A glutamate on one of the target's helices sits amid alanines and methionines, a negative charge in an otherwise greasy patch. The target is a DUF433 domain-containing protein from an unclassified Moorena, and the binder is a nanobody. Every structure and effect here comes from prediction, and no binding was measured.

Target sequence: MSIQQITTEYIAIDPDYCYGKPRIAGTRMPVAAIAEMYLEMKESLEEIAHKYDLSLAQVHGAMAYYTKGNREQGTGNRE

Starting nanobody: QVQLVESGGGLVQPGGSLRLSCAASGFTSGYYVYAWFRQAPGKEREGVSWLLSIGGSTTYVDSVKDRFTISRHNANNTVYLQMNMLKPEDTAIYYCAARELTRLFRSPESFDYWGQGTQVTVSS

A model of the two together, with the target as the first chain:
């Protein structure tokens, strides 16, 4: 997978990390984990950022990437 | 092959406590959401509690908040449900369940792996 998917400087995809799933760059935190915590477990983005020592920018970047992937059917699929 | 085996159910008086265990084995590498569901006779199976394997975030259905606690012991991959202040309406078969993180739904239909269930009975 090329580096094409860095949309906000905060997201990285690498086949050797997180089973090839998108993650917050510089961490092993998958984008899908942020989405699960926010959308399904109803944690605030501020709580998530604090809990994992992430910036709000990183957490918002993960959610922006997740939302874009959903609109494009891009939930984990790569070409 | 993934297996989930529940234990710890039983008969308890209102106000009592039980701790359910779910021994999980055979999981492939990846991130999972573990959950407890329950089903009372004649009712649909409902979610009780959820735990994200990475980071340990948890959530609960409102009716059990502050009474039930889900936790996971990583060394033996056992998921627990500590149930305190039990009420007759908590009477049900309790099921341990798991799904891969990439499926973002809390409903029973989104869970791929299920235990056989353990009965919890709270006498009125």
């Amino acid at each position: 997978m090329s580096i094409q998917q860095i949309t906000t400087e905060y997201i990285a995809i690498d086949p050797d990390y997180c089973y090839g799933k998108p993650r917050i760059a510089g961490t092993r935190m998958p984008v899908a984990a942020i989405a699960e915590m926010y959308l399904e477990m109803k944690e605030s983005l501020e709580e998530i950022a604090h809990k994992y020592d992430l910036s709000l920018a990183q957490v918002h970047g993960a959610m922006a990437y997740y939302t874009k992937g959903n609109r494009e059917q891009g939930t984990g699929n790569r070409e | 092959q993934v297996q989930l085996v529940e234990s710890g159910g039983g008969l308890v008086q209102p106000g009592g406590s039980l701790r359910l265990s779910c021994a999980a084995s055979g999981f492939t590498s990846g991130y999972y959401v573990y959950a407890w569901f329950r089903q009372a006779p004649g009712k649909e199976r409902e979610g009780v509690s959820w735990l994200l394997s990475i980071g340990g975030s948890t959530t609960y259905v409102d009716s059990v908040k502050d009474r039930f606690t889900i936790s996971r012991h990583n060394a033996n991959n056992t998921v627990y449900l500590q149930m305190n202040m039990l009420k007759p309406e908590d009477t049900a078969i309790y099921y341990c369940a798991a799904r891969e993180l990439t499926r973002l739904f809390r409903s029973p239909e989104s869970f791929d792996y299920w235990g056989q269930g353990t009965q919890v009975t709270v006498s009125s």

Residues are numbered sequentially along each chain, without antibody conventions. That glutamate, Glu36, starts out in a salt bridge with the binder's Arg99. The binder's CDR1 loop meets the target's Cys18, Tyr19 and Pro30, CDR2 lies across Ala33, Met37 and Met41, and CDR3 reaches Glu40 and Tyr66. Each mutant is built on and compared with the template, the best design so far.

## Positions 30 and 54

What happens on changing the binder's glycine 30 to proline and isoleucine 54 to valine? Predicted affinity rises, and this mutant becomes the template. In CDR1, Pro30 rests against the target's Tyr19, replacing glycine's backbone hydrogen bond. In CDR2, Val54 leaves the target's Pro30 for Met29 and Ala33. Proline may stiffen its loop, but either mutation could be responsible.

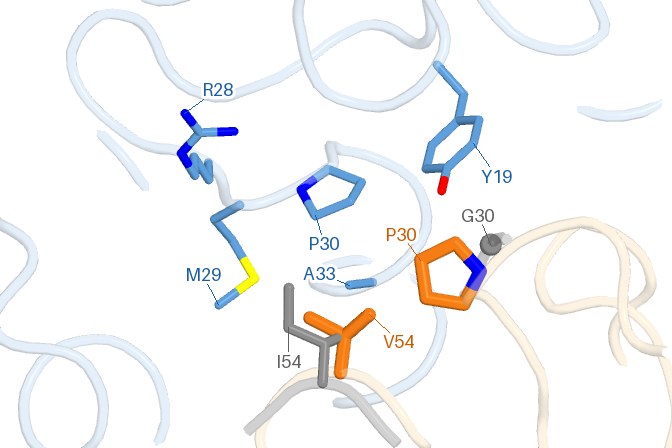
Isoleucine 54 to valine and glycine 30 to proline near the target's Tyr19, Met29 and Ala33, with old side chains gray, new ones orange and target residues blue. Dashes in these pictures mark polar contacts in a single prediction; the description keeps to bonds found in a majority of the models.

## Position 29

Does serine 29 to aspartate matter in CDR1? Computed binding stays about level, so the template stands. Aspartate leans on the target's Tyr19, which serine only grazes, but forms no salt bridge.

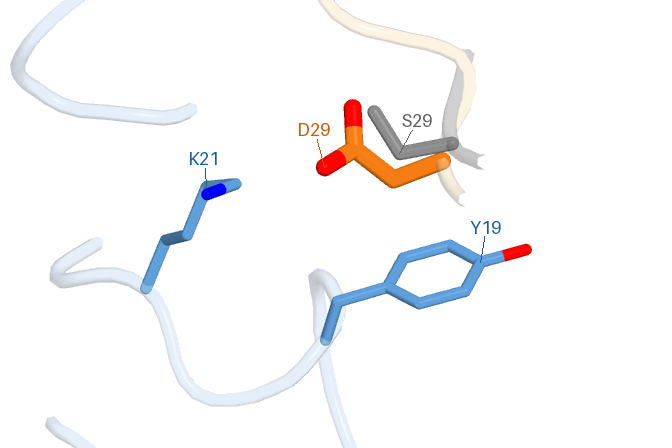
Serine 29 to aspartate beside the target's Tyr19 and Lys21.

## Position 51

How does CDR2 take leucine 51 to glycine? The mutation is expected to hurt. Leucine merely brushes the target's Met41, yet the mutant has no reliable placement. Contacts explain little; leucine may support the loop's shape.

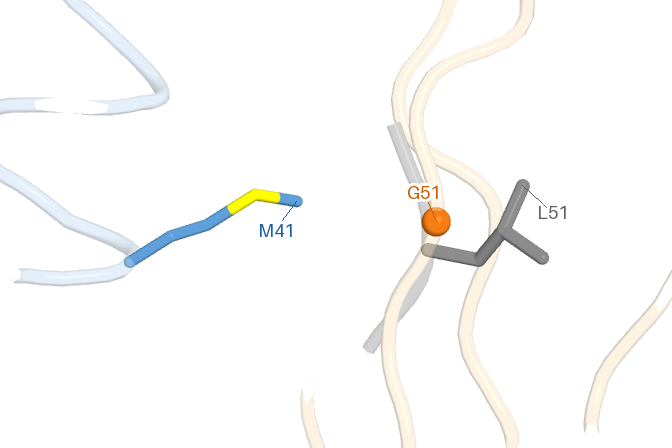
Leucine 51 to glycine near the target's Met41.

## Positions 31 and 105

What of tyrosine 31 to leucine with phenylalanine 105 to isoleucine? Predicted affinity falls, and the pose becomes uncertain. Tyr31 lies against the target's Cys18, Tyr19 and Pro30, a surface that may prefer a flat ring. In CDR3, the backbone of Phe105 hydrogen-bonds to the target's Glu40, which a branched residue might disturb.

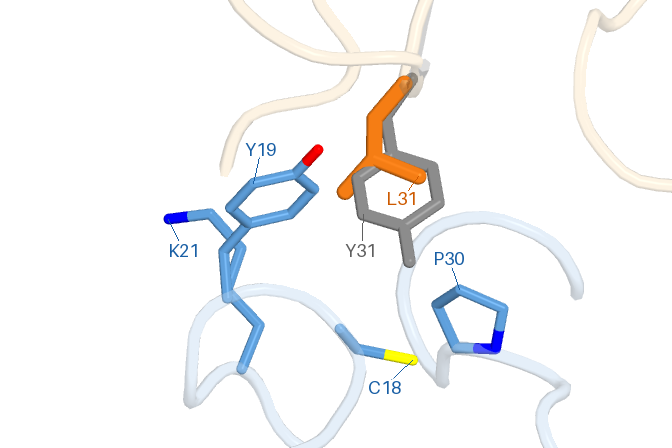
Tyrosine 31 to leucine among the target's Cys18, Tyr19 and Pro30.

## Positions 33 and 104

Where do valine 33 to alanine and leucine 104 to arginine lead? Computed binding goes down sharply, with no dependable pose. Both original residues touch the target's Glu36, and Leu104 also meets Glu40 and Tyr66. Arginine might seem suited to those acids, but losing nonpolar packing at either position could outweigh any attraction.

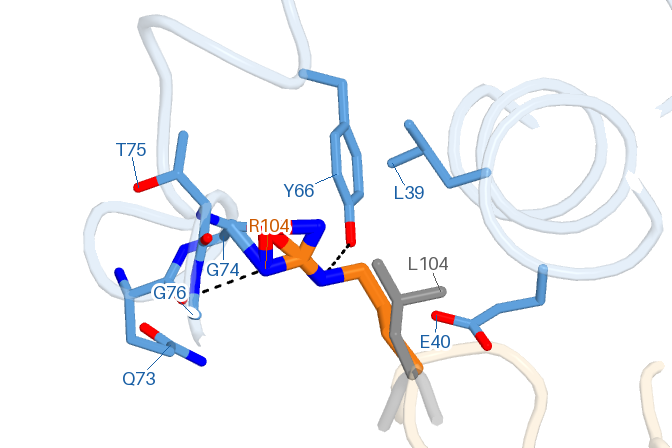
Leucine 104 to arginine near the target's Leu39, Glu40 and Tyr66.

## Positions 52 and 101

What follows from leucine 52 to serine and leucine 101 to alanine? Predicted affinity is far lower, and the binder's position is unclear. Between them, these leucines cover the target's Ala32, Ala33, Glu36 and Met37. Smaller side chains probably leave that helix face bare.

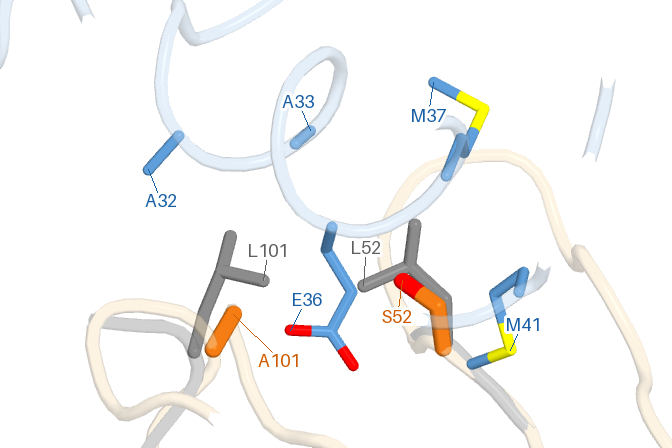
Leucine 52 to serine and leucine 101 to alanine, laid onto the template's pose by the target's Ala33, Glu36 and Met37.

## Positions 29 and 59

How does serine 29 to aspartate fare alongside threonine 59 to isoleucine? The pair is expected to help, and both mutations enter the template. Asp29 now forms a salt bridge with the target's Lys21. In CDR2, Ile59 keeps threonine's contact with Met41 and adds Lys42, whose long carbon chain suits a nonpolar neighbor. Since aspartate alone changes little, the gain probably comes from isoleucine or the combination.

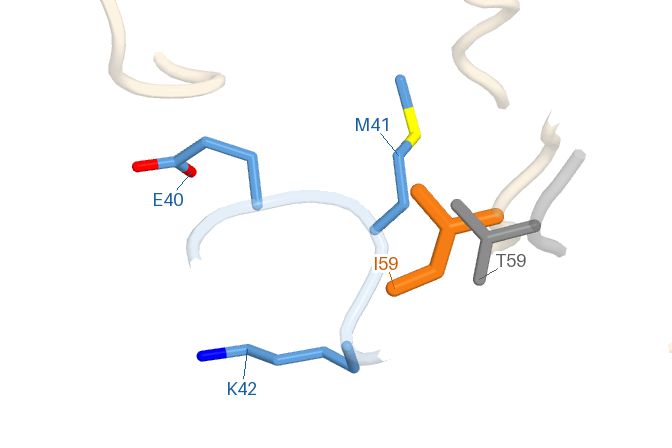
Threonine 59 to isoleucine beside the target's Met41 and Lys42.

## Positions 31 and 59

Do tyrosine 31 to phenylalanine and isoleucine 59 to methionine make a difference? Computed binding goes down. Both residues keep their target partners, so the contacts offer no explanation. The missing hydroxyl or methionine's greater flexibility could be the cost.

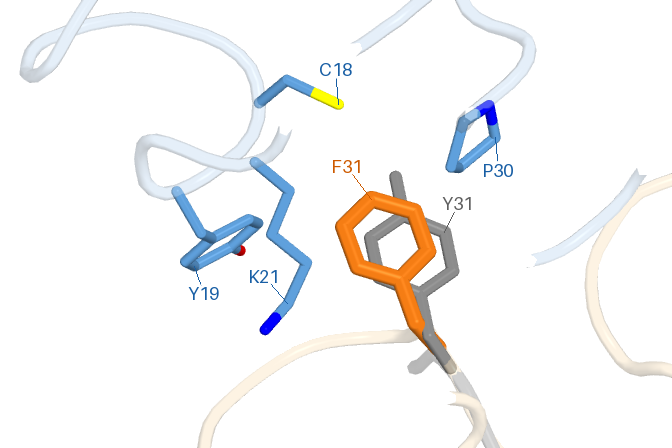
Tyrosine 31 to phenylalanine among the target's Cys18, Tyr19, Lys21 and Pro30.

## Valine at 31 and 59

And tyrosine 31 to valine with isoleucine 59 to valine? Predicted affinity falls steeply, and no trustworthy pose emerges. Valine is probably too short to span the target's Cys18, Tyr19, Lys21 and Pro30 as tyrosine does, though shortening Ile59 may contribute.

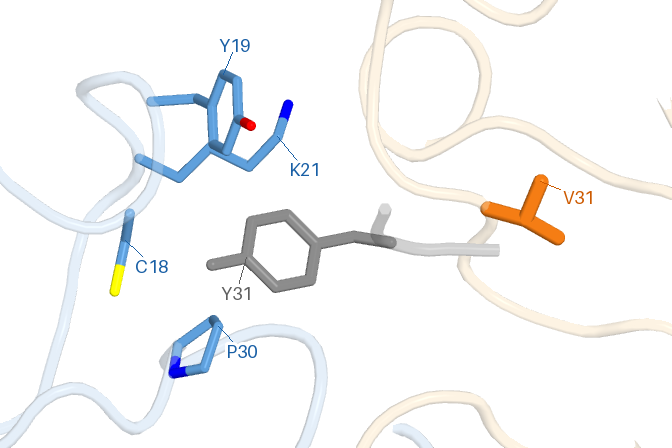
Tyrosine 31 to valine, laid onto the template's pose by the target's Cys18, Tyr19, Lys21 and Pro30.

## Positions 29 and 30

What comes of aspartate 29 to valine and proline 30 to tryptophan? They are expected to hurt badly, leaving the pose in doubt. Valine cannot form the salt bridge to the target's Lys21, and tryptophan may be too bulky for proline's place against Tyr19.

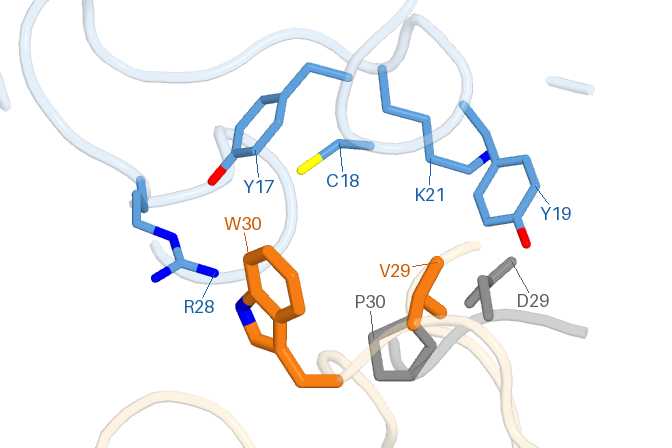
Aspartate 29 to valine and proline 30 to tryptophan near the target's Tyr19 and Lys21.

## Positions 54 and 105

What about valine 54 to phenylalanine with phenylalanine 105 to glycine? Predicted affinity is higher, and both mutations carry forward. Phe54 keeps the target's Met29 and Ala33 and adds Pro30, plausibly filling that nonpolar patch better. Gly105 gives up contact with the target's Arg78 but retains the backbone hydrogen bond to Glu40, suggesting the ring is dispensable there.

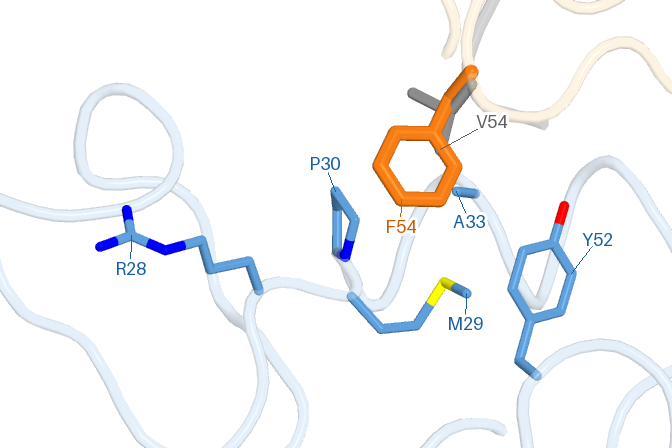
Valine 54 to phenylalanine by the target's Met29, Pro30 and Ala33.

## Position 52

How does the interface respond to leucine 52 to arginine? Computed binding goes down a long way, without a settled pose. Leucine sits against the target's Glu36 and Met37. Arginine may be too long and polar here, and Glu36 already has a partner in the binder's Arg99.

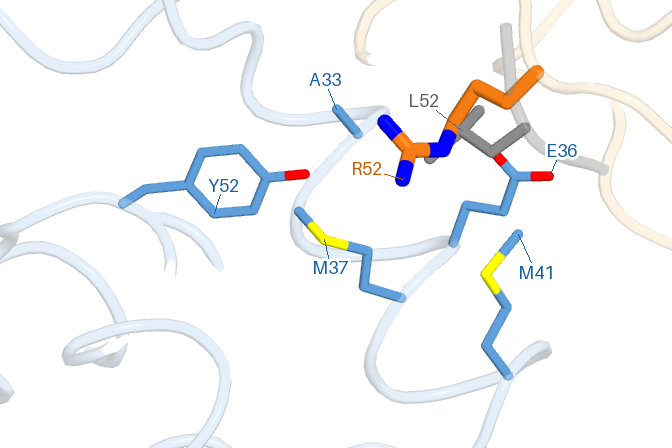
Leucine 52 to arginine near the target's Glu36 and Met37.

## Position 104

What does leucine 104 to tyrosine do? Predicted affinity is much lower, and the binder cannot be placed with confidence. Leucine fits against the target's Glu36 and Tyr66, where a longer, rigid ring may lack room.

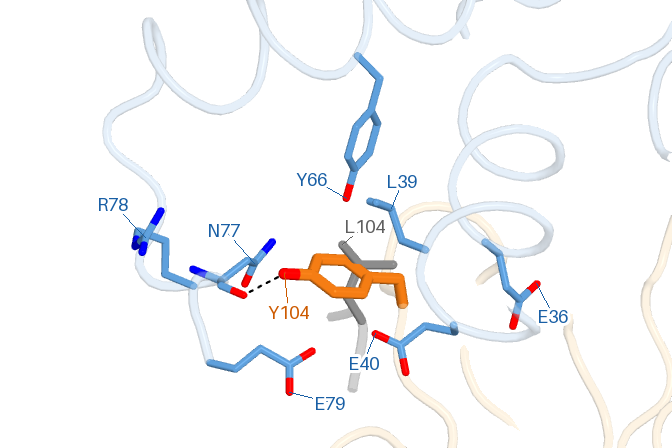
Leucine 104 to tyrosine near the target's Glu36, Glu40 and Tyr66.

## Position 100

Does glutamate 100 to aspartate register in CDR3? Predicted affinity rises, making this mutant the template. Neither acid touches the target steadily, so the effect is presumably indirect, perhaps through loop shape. The binder's Phe54 gains the target's Tyr52 and Leu104 gains Leu39, while Leu52 loses Met37 and Leu101 loses Ala33.

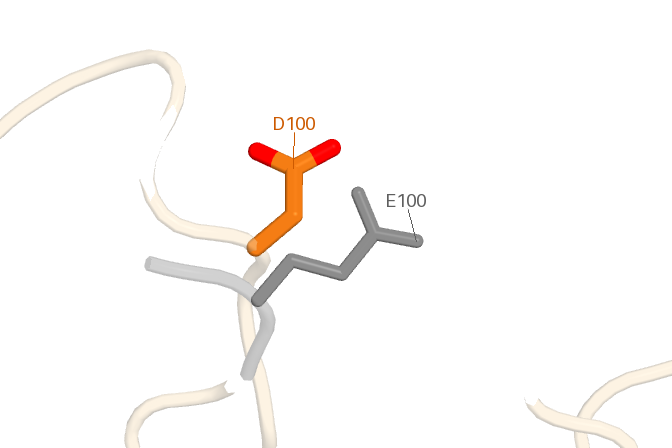
Glutamate 100 to aspartate, with no target residue close enough to be drawn.

## Valine at 54, proline at 105

What results from phenylalanine 54 to valine and glycine 105 to proline? The pair is expected to hurt greatly, and the pose turns unreliable. Valine covers less of the patch around the target's Met29, but earlier templates tolerate it. Proline is therefore the likelier cause, since it lacks a backbone NH and could disrupt the hydrogen bond to the target's Glu40.

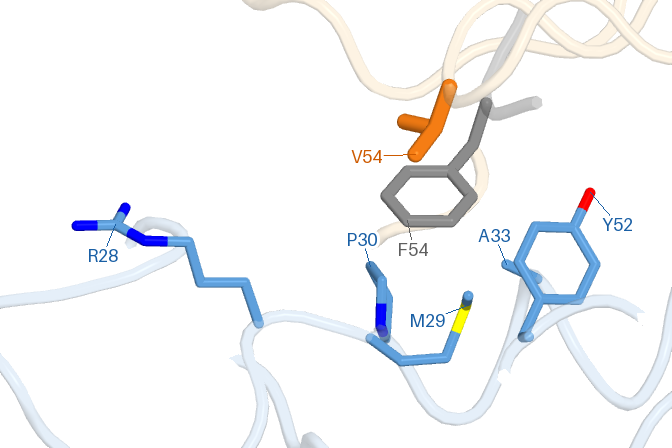
Phenylalanine 54 to valine by the target's Met29, Pro30, Ala33 and Tyr52.

## Positions 29 and 52

How do aspartate 29 to glycine and leucine 52 to phenylalanine play out? Computed binding goes down heavily, with no clear pose. Glycine forfeits the salt bridge to the target's Lys21, and phenylalanine may crowd Glu36. Their separate effects are unknown.

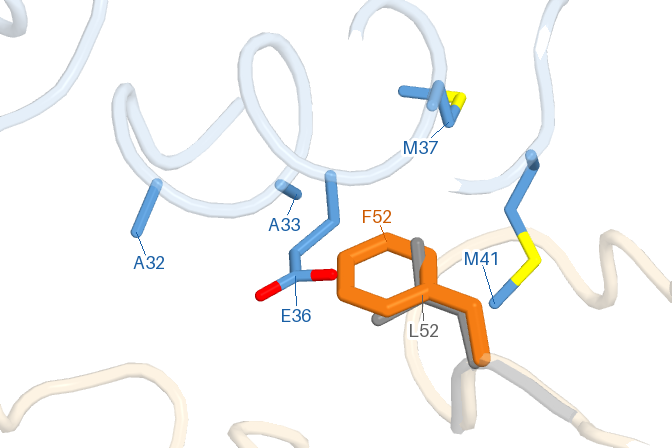
Leucine 52 to phenylalanine, laid onto the template's pose by the target's Ala33, Glu36 and Met37.

## Position 57

What is the effect of serine 57 to tyrosine in CDR2? Predicted affinity falls a great deal. Tyrosine spreads over the target's Met37, Met41, Glu43, Lys51 and Tyr52, but loses serine's hydrogen bonds to Glu43 and Lys51. The binder's Leu104 also parts from the target's Tyr66. Broader contact apparently cannot replace a small, well-placed hydroxyl.

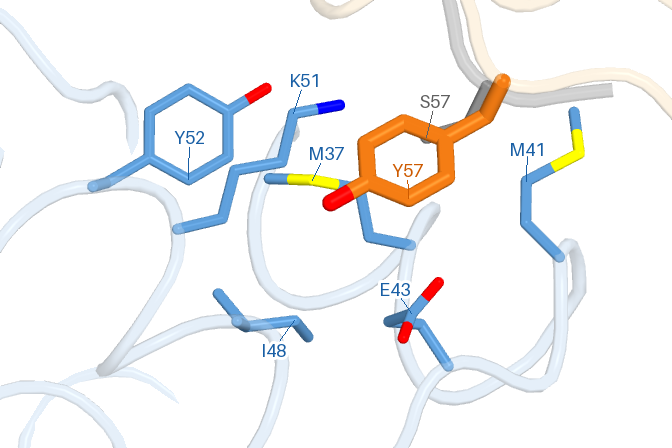
Serine 57 to tyrosine among the target's Met41, Glu43, Lys51 and Tyr52.

## What the target favors

The best design is the glutamate 100 to aspartate mutant, which also carries Asp29, Pro30, Phe54, Ile59 and Gly105. Its interface is confidently modelled, and its predicted affinity is far higher than the starting nanobody's.

Final nanobody: QVQLVESGGGLVQPGGSLRLSCAASGFTDPYYVYAWFRQAPGKEREGVSWLLSFGGSTIYVDSVKDRFTISRHNANNTVYLQMNMLKPEDTAIYYCAARDLTRLGRSPESFDYWGQGTQVTVSS

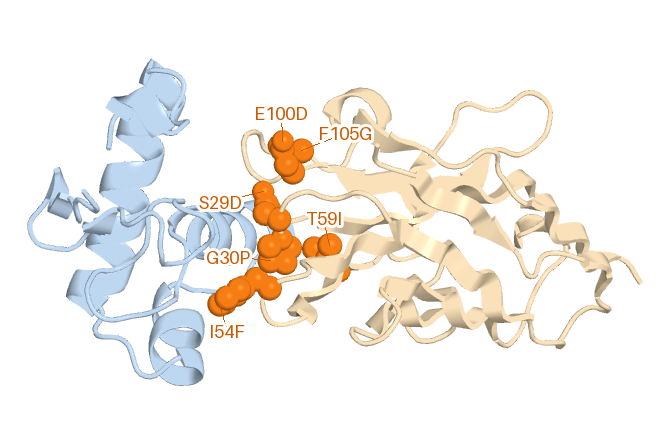
The final complex, with the target pale blue, the binder pale orange and side chains that differ from the start as orange spheres.

The predictions favor medium-sized nonpolar side chains along the target's helix from Ala32 to Met41: Val33, Leu52, Ile59, Leu101 and Leu104 in the binder. They favor rings at binder positions 30, 31 and 54, with proline against the target's Tyr19, tyrosine across Cys18 and Pro30, and phenylalanine over Met29. Several of these preferences rest on paired mutations and remain tentative.

Polar contacts complete the modelled interface. The binder's Asp29 pairs with the target's Lys21, Arg99 with Glu36, and Arg106 with Glu40, which the backbone of Gly105 also hydrogen-bonds. A small Ser57 serves the target's Glu43 and Lys51, and aspartate is preferred at binder position 100, away from the target.

The predictions argue against arginine at binder position 52, tyrosine at 57 or 104, glycine at 51 and probably proline at 105. A nearby opposite charge or extra contact area is not enough when the side chain fits poorly.